The target is adenylyl-sulfate kinase from Myxococcota.

Target sequence: MSRVVWITGRPASGKTTLARAIVAELTRLGERATLVDSDEVRAVITPEATYTPEERRLVYRTIAYMAHRLDVAGTRPVVAATANDESLRAEAMRITGGHTLVLADAPLATCEARDPKGLYRRAREGLSATLPGVGVPFERPDDADLVVDTANEPPELAARRVVEWLRHREKLHAG

Starting binder sequence: MTFDEMYLKILKKYGVPEEKVKGYYEFFETQIEIAKKEYPNDKEFIERFIYTMYKDLERVVKKIKKEQ

Computed backbone of the complex, before any changes:
């Protein structure tokens, strides 16, 4: 069973904050864990990002493969990546061998108000038509294992819940 | 509605054997009890959190139903 945890959600939904809190909680409990953040991966493999459908597929396939290899190597990958449509998420699921999917859920208006990278503003100004979840739609998953309301739930409480979920599932499958 | 009543409603709605779901119910009940202990005076948050646990449990049961 894959030990990968994938945090999906709109841009500015709190994915990276939640992912960092999960890594911190796993580390506190003595488990090796590694953040795989899509912005950091893009900075390496697509530094002049175009966000075309082909580029998005390449980025998310690369992230899923990296996460799979980290898992096999003995560290739990915690992925923060939008992966805006179901086909991208389904392909990532196949590559990782069936990861835990967590939705970082915040209303669109909350994400737009946060807008830490100016992505929503640039889309309103017509500068970012292809950005995932901004210029192209974010297809909300109906099959997430957990949903975290990042507007209201403290990230440390949410991270503990996610980590306890992972351990609980281990117990159920071990029995 | 209590979380136990939410659980019974989910079991009735999806018709899944209780033995497949009970461990998950107990997990989410535990999360609610933790939240109540850490935020004992924030009734609005606790009410929203219970609803979140209800929806999480429902998604688990939906997945179990699909596997039948």
């Amino acid at each position: 069973m894959s030990r990968v945890v994938w945090i999906t959600g709109r841009p500015a939904s709190g994915k990276t904050t939640l992912a960092r809190a999960i890594v911190a909680e796993l580390t506190r409990l003595g488990e090796r864990a590694t953040l795989v953040d899509s912005d950091e991966v893009r900075a390496v493999i697509t530094p002049e990002a175009t966000y075309t459908p082909e580029e998005r597929r390449l980025v998310y396939r690369t992230i899923a493969y990296m996460a799979h290899r980290l898992d096999v190597a003995g560290t739990r990958p915690v992925v923060a990546a939008t992966a805006n449509d179901e086909s991208l998420r389904a392909e990532a699921m196949r590559i990782t061998g069936g990861h835990t999917l967590v939705l970082a859920d915040a209303p669109l208006a909350t994400c737009e108000a946060r807008d830490p990278k100016g992505l929503y503003r640039r889309a309103r100004e017509g500068l970012s038509a292809t950005l995932p979840g901004v210029g192209v739609p974010f297809e909300r998953p109906d099959d997430a294992d957990l949903v975290v309301d990042t507007a209201n739930e403290p990230p440390e409480l949410a991270a503990r819940r996610v980590v306890e979920w992972l351990r609980h599932r281990e117990k159920l499958h071990a029995g | 509605m209590t979380f136990d009543e939410m659980y019974l409603k989910i079991l009735k709605k999806y018709g899944v054997p209780e033995e497949k779901v009970k461990g998950y119910y107990e997990f989410f009940e535990t999360q609610i009890e933790i939240a109540k202990k850490e935020y004992p005076n924030d009734k609005e948050f606790i009410e929203r959190f219970i609803y979140t646990m209800y929806k999480d449990l429902e998604r688990v049961v939906k997945k179990i139903k699909k596997e039948q």

Structures and outcomes here are all computed, so each verdict rests on a predicted score and none on a laboratory measurement.

## Glycine 23 to serine

What does G23S do in the binder's second helix, where G23 makes a backbone hydrogen bond to the target's H168? The candidate scores above the starting design and becomes the reference. S23 only grazes H168 and L172, so contacts do not explain the gain. Serine is less flexible than glycine and may steady the helix.

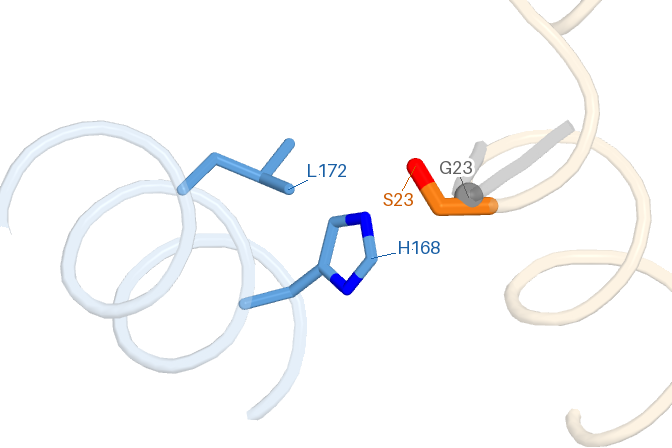
G23S beside the target's H168 and L172, with the old residue in gray, the new one in orange and target residues in blue. Each close-up shows one of several predicted models, with close polar atoms joined by dashes; the description keeps to bonds found in a majority of the models.

## Tyrosine 24 to phenylalanine

The binder's Y24 rests against the target's W165, H168 and L172. What happens when Y24F removes its hydroxyl? Predicted affinity is essentially unchanged, and the reference keeps Y24. Phenylalanine touches the same residues, which suggests that the hydroxyl adds little.

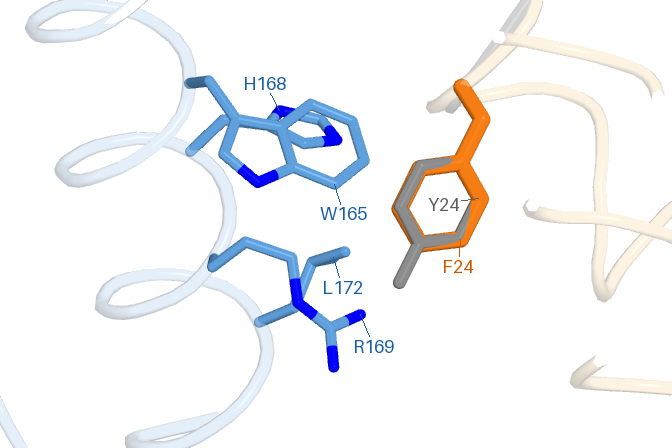
Y24F with the target's W165, H168, R169 and L172.

## Tyrosine 39 to tryptophan

How does Y39W fare in the binder loop where Y39 leans on the target's P154? It is far inferior by the score and is dropped. W39 still meets P154 and also reaches L157, so an added contact is no guarantee of improvement. The larger ring may sit awkwardly in the loop, though the contacts show no clear cause.

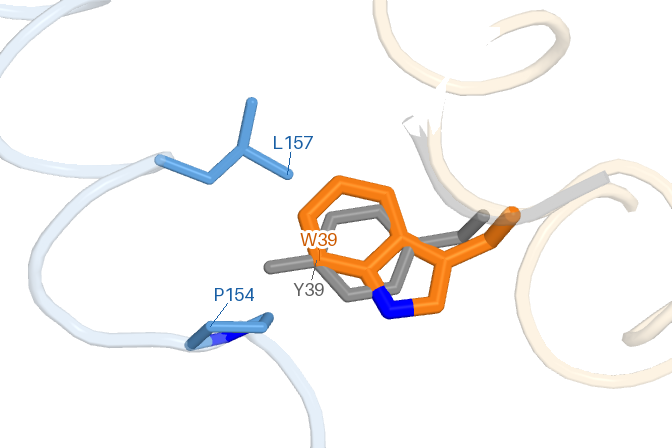
Y39W next to the target's P154 and L157.

## Phenylalanine 45 to threonine

In the binder's third helix, F45 spreads across the target's N152, E153, P154 and L157. What comes of F45T? Predicted affinity decreases sharply, so F45 stays.

T45 reaches only P154. The binder's A35 and F49 pick up contact with L157, but its Q31 loses a hydrogen bond to the target's E164. A small polar side chain probably cannot cover the surface that the ring did.

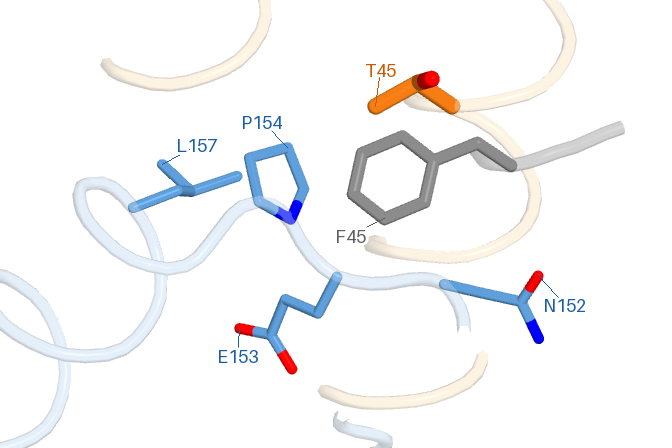
F45T with the target's N152, E153, P154 and L157.

## Phenylalanine 28 to arginine

What if F28R puts a charge where the binder's F28 nestles against the target's L146 and W165? The candidate scores far below the reference and is set aside. The prediction cannot place it with confidence, so there are no new contacts to trust. Arginine is plausibly a poor substitute for a flat, nonpolar ring against these hydrophobic residues.

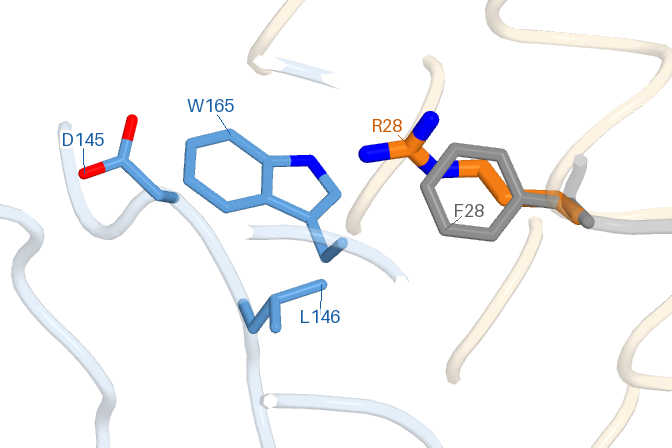
F28R near the target's D145, L146 and W165.

## Aspartate 56 to arginine

The binder's D56 touches the target's L146, hydrogen bonds to the backbone of V147 and forms a salt bridge with R161. How does reversing its charge with D56R play out? It is expected to hurt badly, and D56 is retained. No reliable binding arrangement emerges. Arginine would give up the aspartate's pairing with R161 and bring two positive charges together, which could account for the loss.

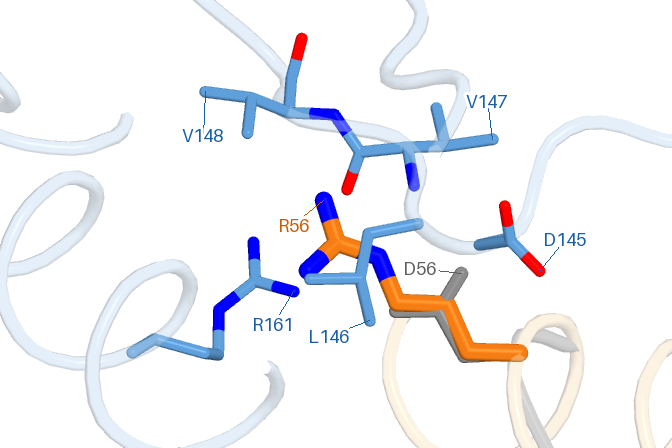
D56R laid onto the earlier design's pose, with the target's D145, L146, V147, V148 and R161.

## Valine 60 to alanine

What follows when V60A trims the binder's V60, which sits against the target's W165? Predicted affinity increases, and the reference now carries G23S+V60A.

A60 hardly reaches W165, while the binder's S23 gains a backbone hydrogen bond to the target's H168. The smaller side chain may let the binder settle more comfortably, and alanine also suits a helix better than valine does.

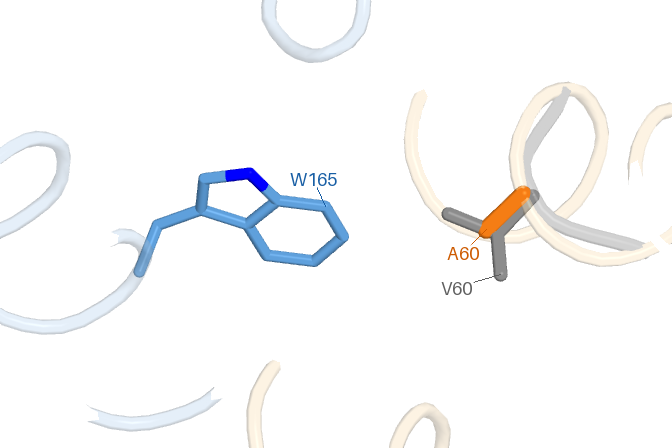
V60A beside the target's W165.

## Position 24 alongside A60

With A60 in place, the binder's Y24 still contacts the target's W165, H168 and L172. What does Y24F do in this setting? It scores about level with the reference and is not adopted. F24 keeps those partners and adds R169, to no evident benefit. Again the hydroxyl looks dispensable.

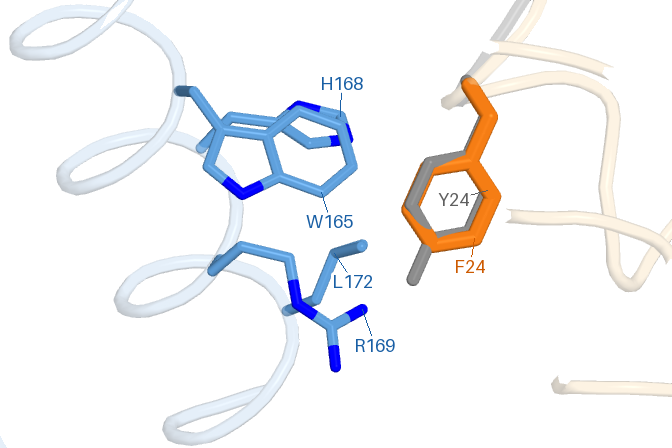
Y24F in the A60 background, with the target's W165, H168, R169 and L172.

## Lysine 55 to glycine

The binder's K55 lies in the third helix and has no lasting contact with the target. Does K55G make a difference? The candidate is superior by the score, making G23S+K55G+V60A the reference.

G55 has no consistent partner either, so contacts leave the result unexplained. Glycine usually destabilizes a helix, and any benefit from removing a positive charge or loosening the backbone beside the binder's D56 is conjecture.

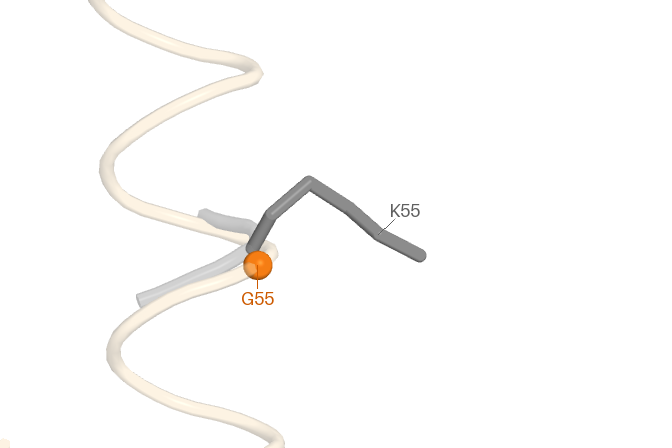
K55G, with no target residue close enough to be drawn.

## Arginine 48 to tryptophan

The binder's R48 lies against the target's N152 and hydrogen bonds to it. What is the effect of R48W? Predicted affinity drops steeply, and the mutation is discarded.

W48 touches the target's D149, N152 and E153, but the hydrogen bond is gone. The binder's F45 loses N152 and E153, and its T52 loses the target's V147, which the binder's R59 now touches. The bulky ring seems to displace its neighbors, and it also removes a positive charge near acidic target residues.

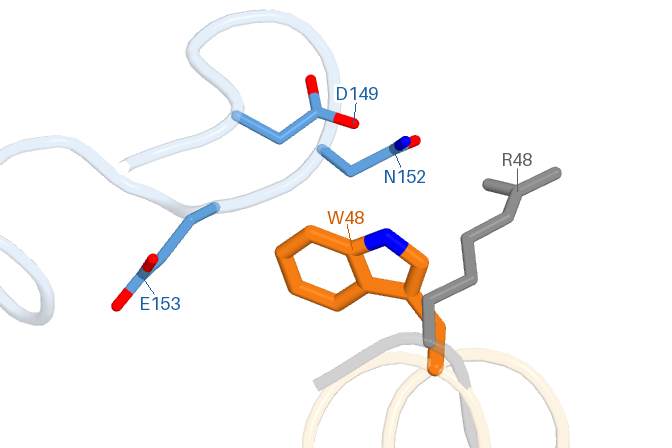
R48W with the target's D149, N152 and E153.

## Arginine 48 to lysine

How about R48K, which keeps the charge at the binder position that hydrogen bonds to the target's N152? The score hardly moves, and the reference keeps R48.

K48 only brushes N152, while the binder's Y39 gains contact with the target's L157. The hydrogen bond therefore appears optional, which points to bulk or lost charge as the trouble with tryptophan.

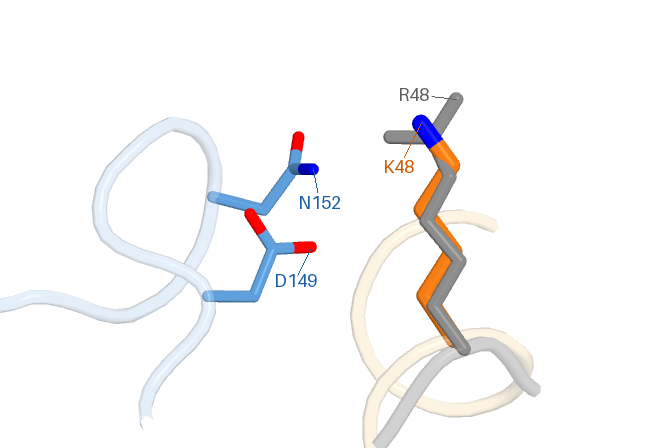
R48K near the target's D149 and N152.

## Phenylalanine 28 to leucine

F28L puts a smaller hydrophobic side chain in place of the binder ring that meets the target's L146 and W165. How does it compare? It scores far below the reference and goes no further.

L28 holds no stable contact with the target. The binder's Y24 leaves H168 and L172 and hydrogen bonds to the target's D145 backbone, while the binder's S23 gains a hydrogen bond to H168. Taken with F28R, this suggests that the site needs the ring's reach and shape, and that hydrophobicity alone is insufficient.

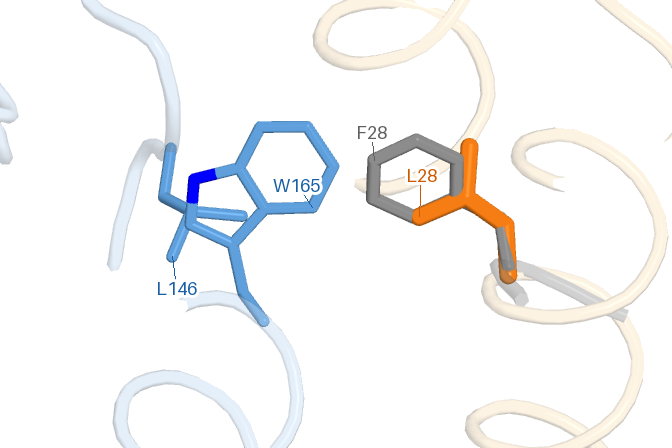
F28L with the target's L146 and W165.

## Tyrosine 24 to leucine

What does Y24L do, replacing the binder ring that covers the target's W165, H168 and L172? Predicted affinity holds roughly steady, and Y24 remains. L24 keeps only W165. Since tyrosine, phenylalanine and leucine all fare alike, a hydrophobic contact with W165 may be all this position needs.

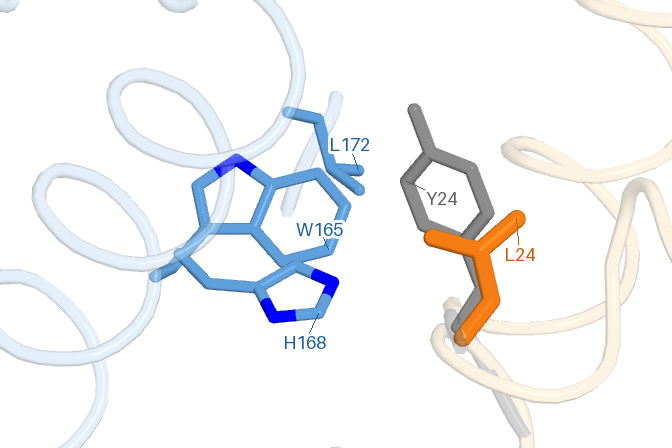
Y24L with the target's W165, H168 and L172.

## Aspartate 56 to tyrosine

What if D56Y puts a neutral ring where the binder's D56 engages the target's L146, V147 backbone and R161? The candidate is greatly inferior by the score and is left behind. As with arginine, its placement on the target is uncertain. Tyrosine cannot form the salt bridge, and its size may add crowding.

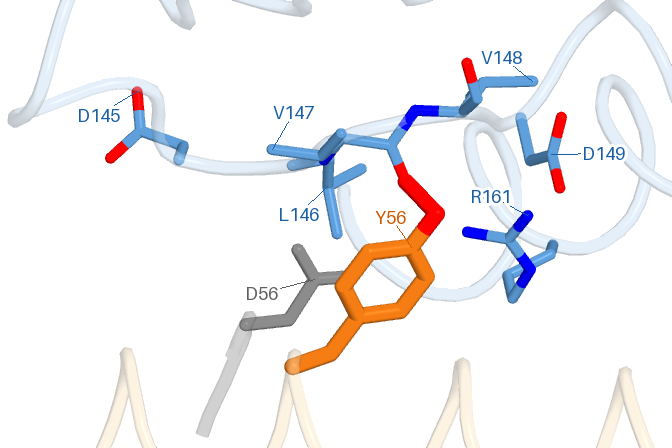
D56Y with the target's D145, L146, V147, V148, D149 and R161.

## Aspartate 56 to glycine

D56G removes the binder's side chain from that same site by the target's L146, V147 and R161. What results? Predicted affinity decreases heavily, so the reference keeps D56.

G56 makes no persistent contact. The binder's T52 loses the target's V147, which the binder's R59 picks up, and the binder's K63 stops resting against the target's D143. A second consecutive glycine may weaken the helix, but all three replacements lose the carboxylate, making that the likeliest shared cause.

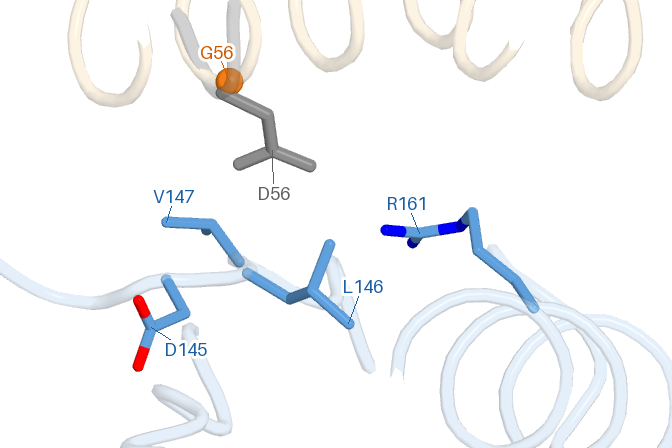
D56G with the target's D145, L146, V147 and R161.

## Glutamine 31 to methionine

The binder's Q31 lies along the target's R161 and hydrogen bonds to E164. How does the similarly sized but nonpolar Q31M perform? It is expected to hurt, though less than the changes at position 56, and is not kept. M31 preserves the contact with R161 but loses the bond to E164, so glutamine's amide probably matters.

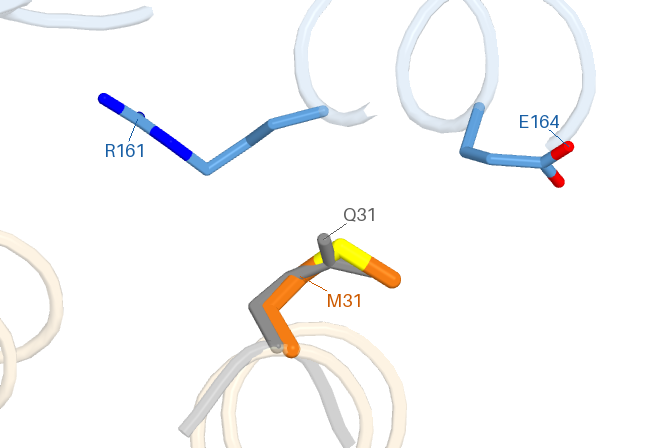
Q31M with the target's R161 and E164.

## What the predictions favor

The best design carries G23S+K55G+V60A and scores far above the start, with a confidently predicted interface.

Final binder sequence: MTFDEMYLKILKKYGVPEEKVKSYYEFFETQIEIAKKEYPNDKEFIERFIYTMYGDLERAVKKIKKEQ

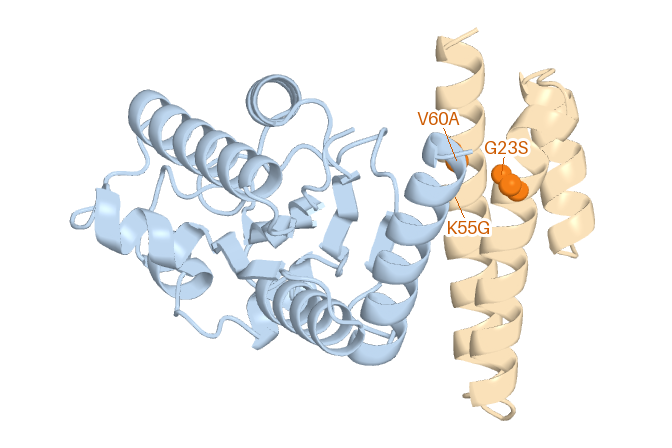
The whole final complex, with the target in pale blue, the binder in pale orange and side chains that differ from the start as orange spheres.

The modelled binder covers the target's helix from L157 to L172, the strand holding L146 and V147, and the adjoining loops. The predictions favor keeping aspartate at binder position 56, paired with the target's R161 and V147 backbone. They also favor phenylalanine at 28 against L146 and W165, phenylalanine at 45 across N152 to L157, and glutamine at 31 to hydrogen bond with E164.

Other binder positions allow some choice. Position 24 accepts tyrosine, phenylalanine or leucine against the target's W165, and position 48 accepts arginine or lysine near N152. Small residues are favored at 23 (serine), 55 (glycine) and 60 (alanine), although none makes much direct contact and the reasons remain uncertain. The binder's E38 and K63 form modelled salt bridges with the target's R160 and D145, respectively, but neither was varied.

The changes to avoid, by these predictions, are removing the carboxylate at binder position 56, giving up the rings at 28 and 45, losing the amide at 31, and introducing tryptophan at 39 or 48, where touching more of the target comes with much weaker predicted binding.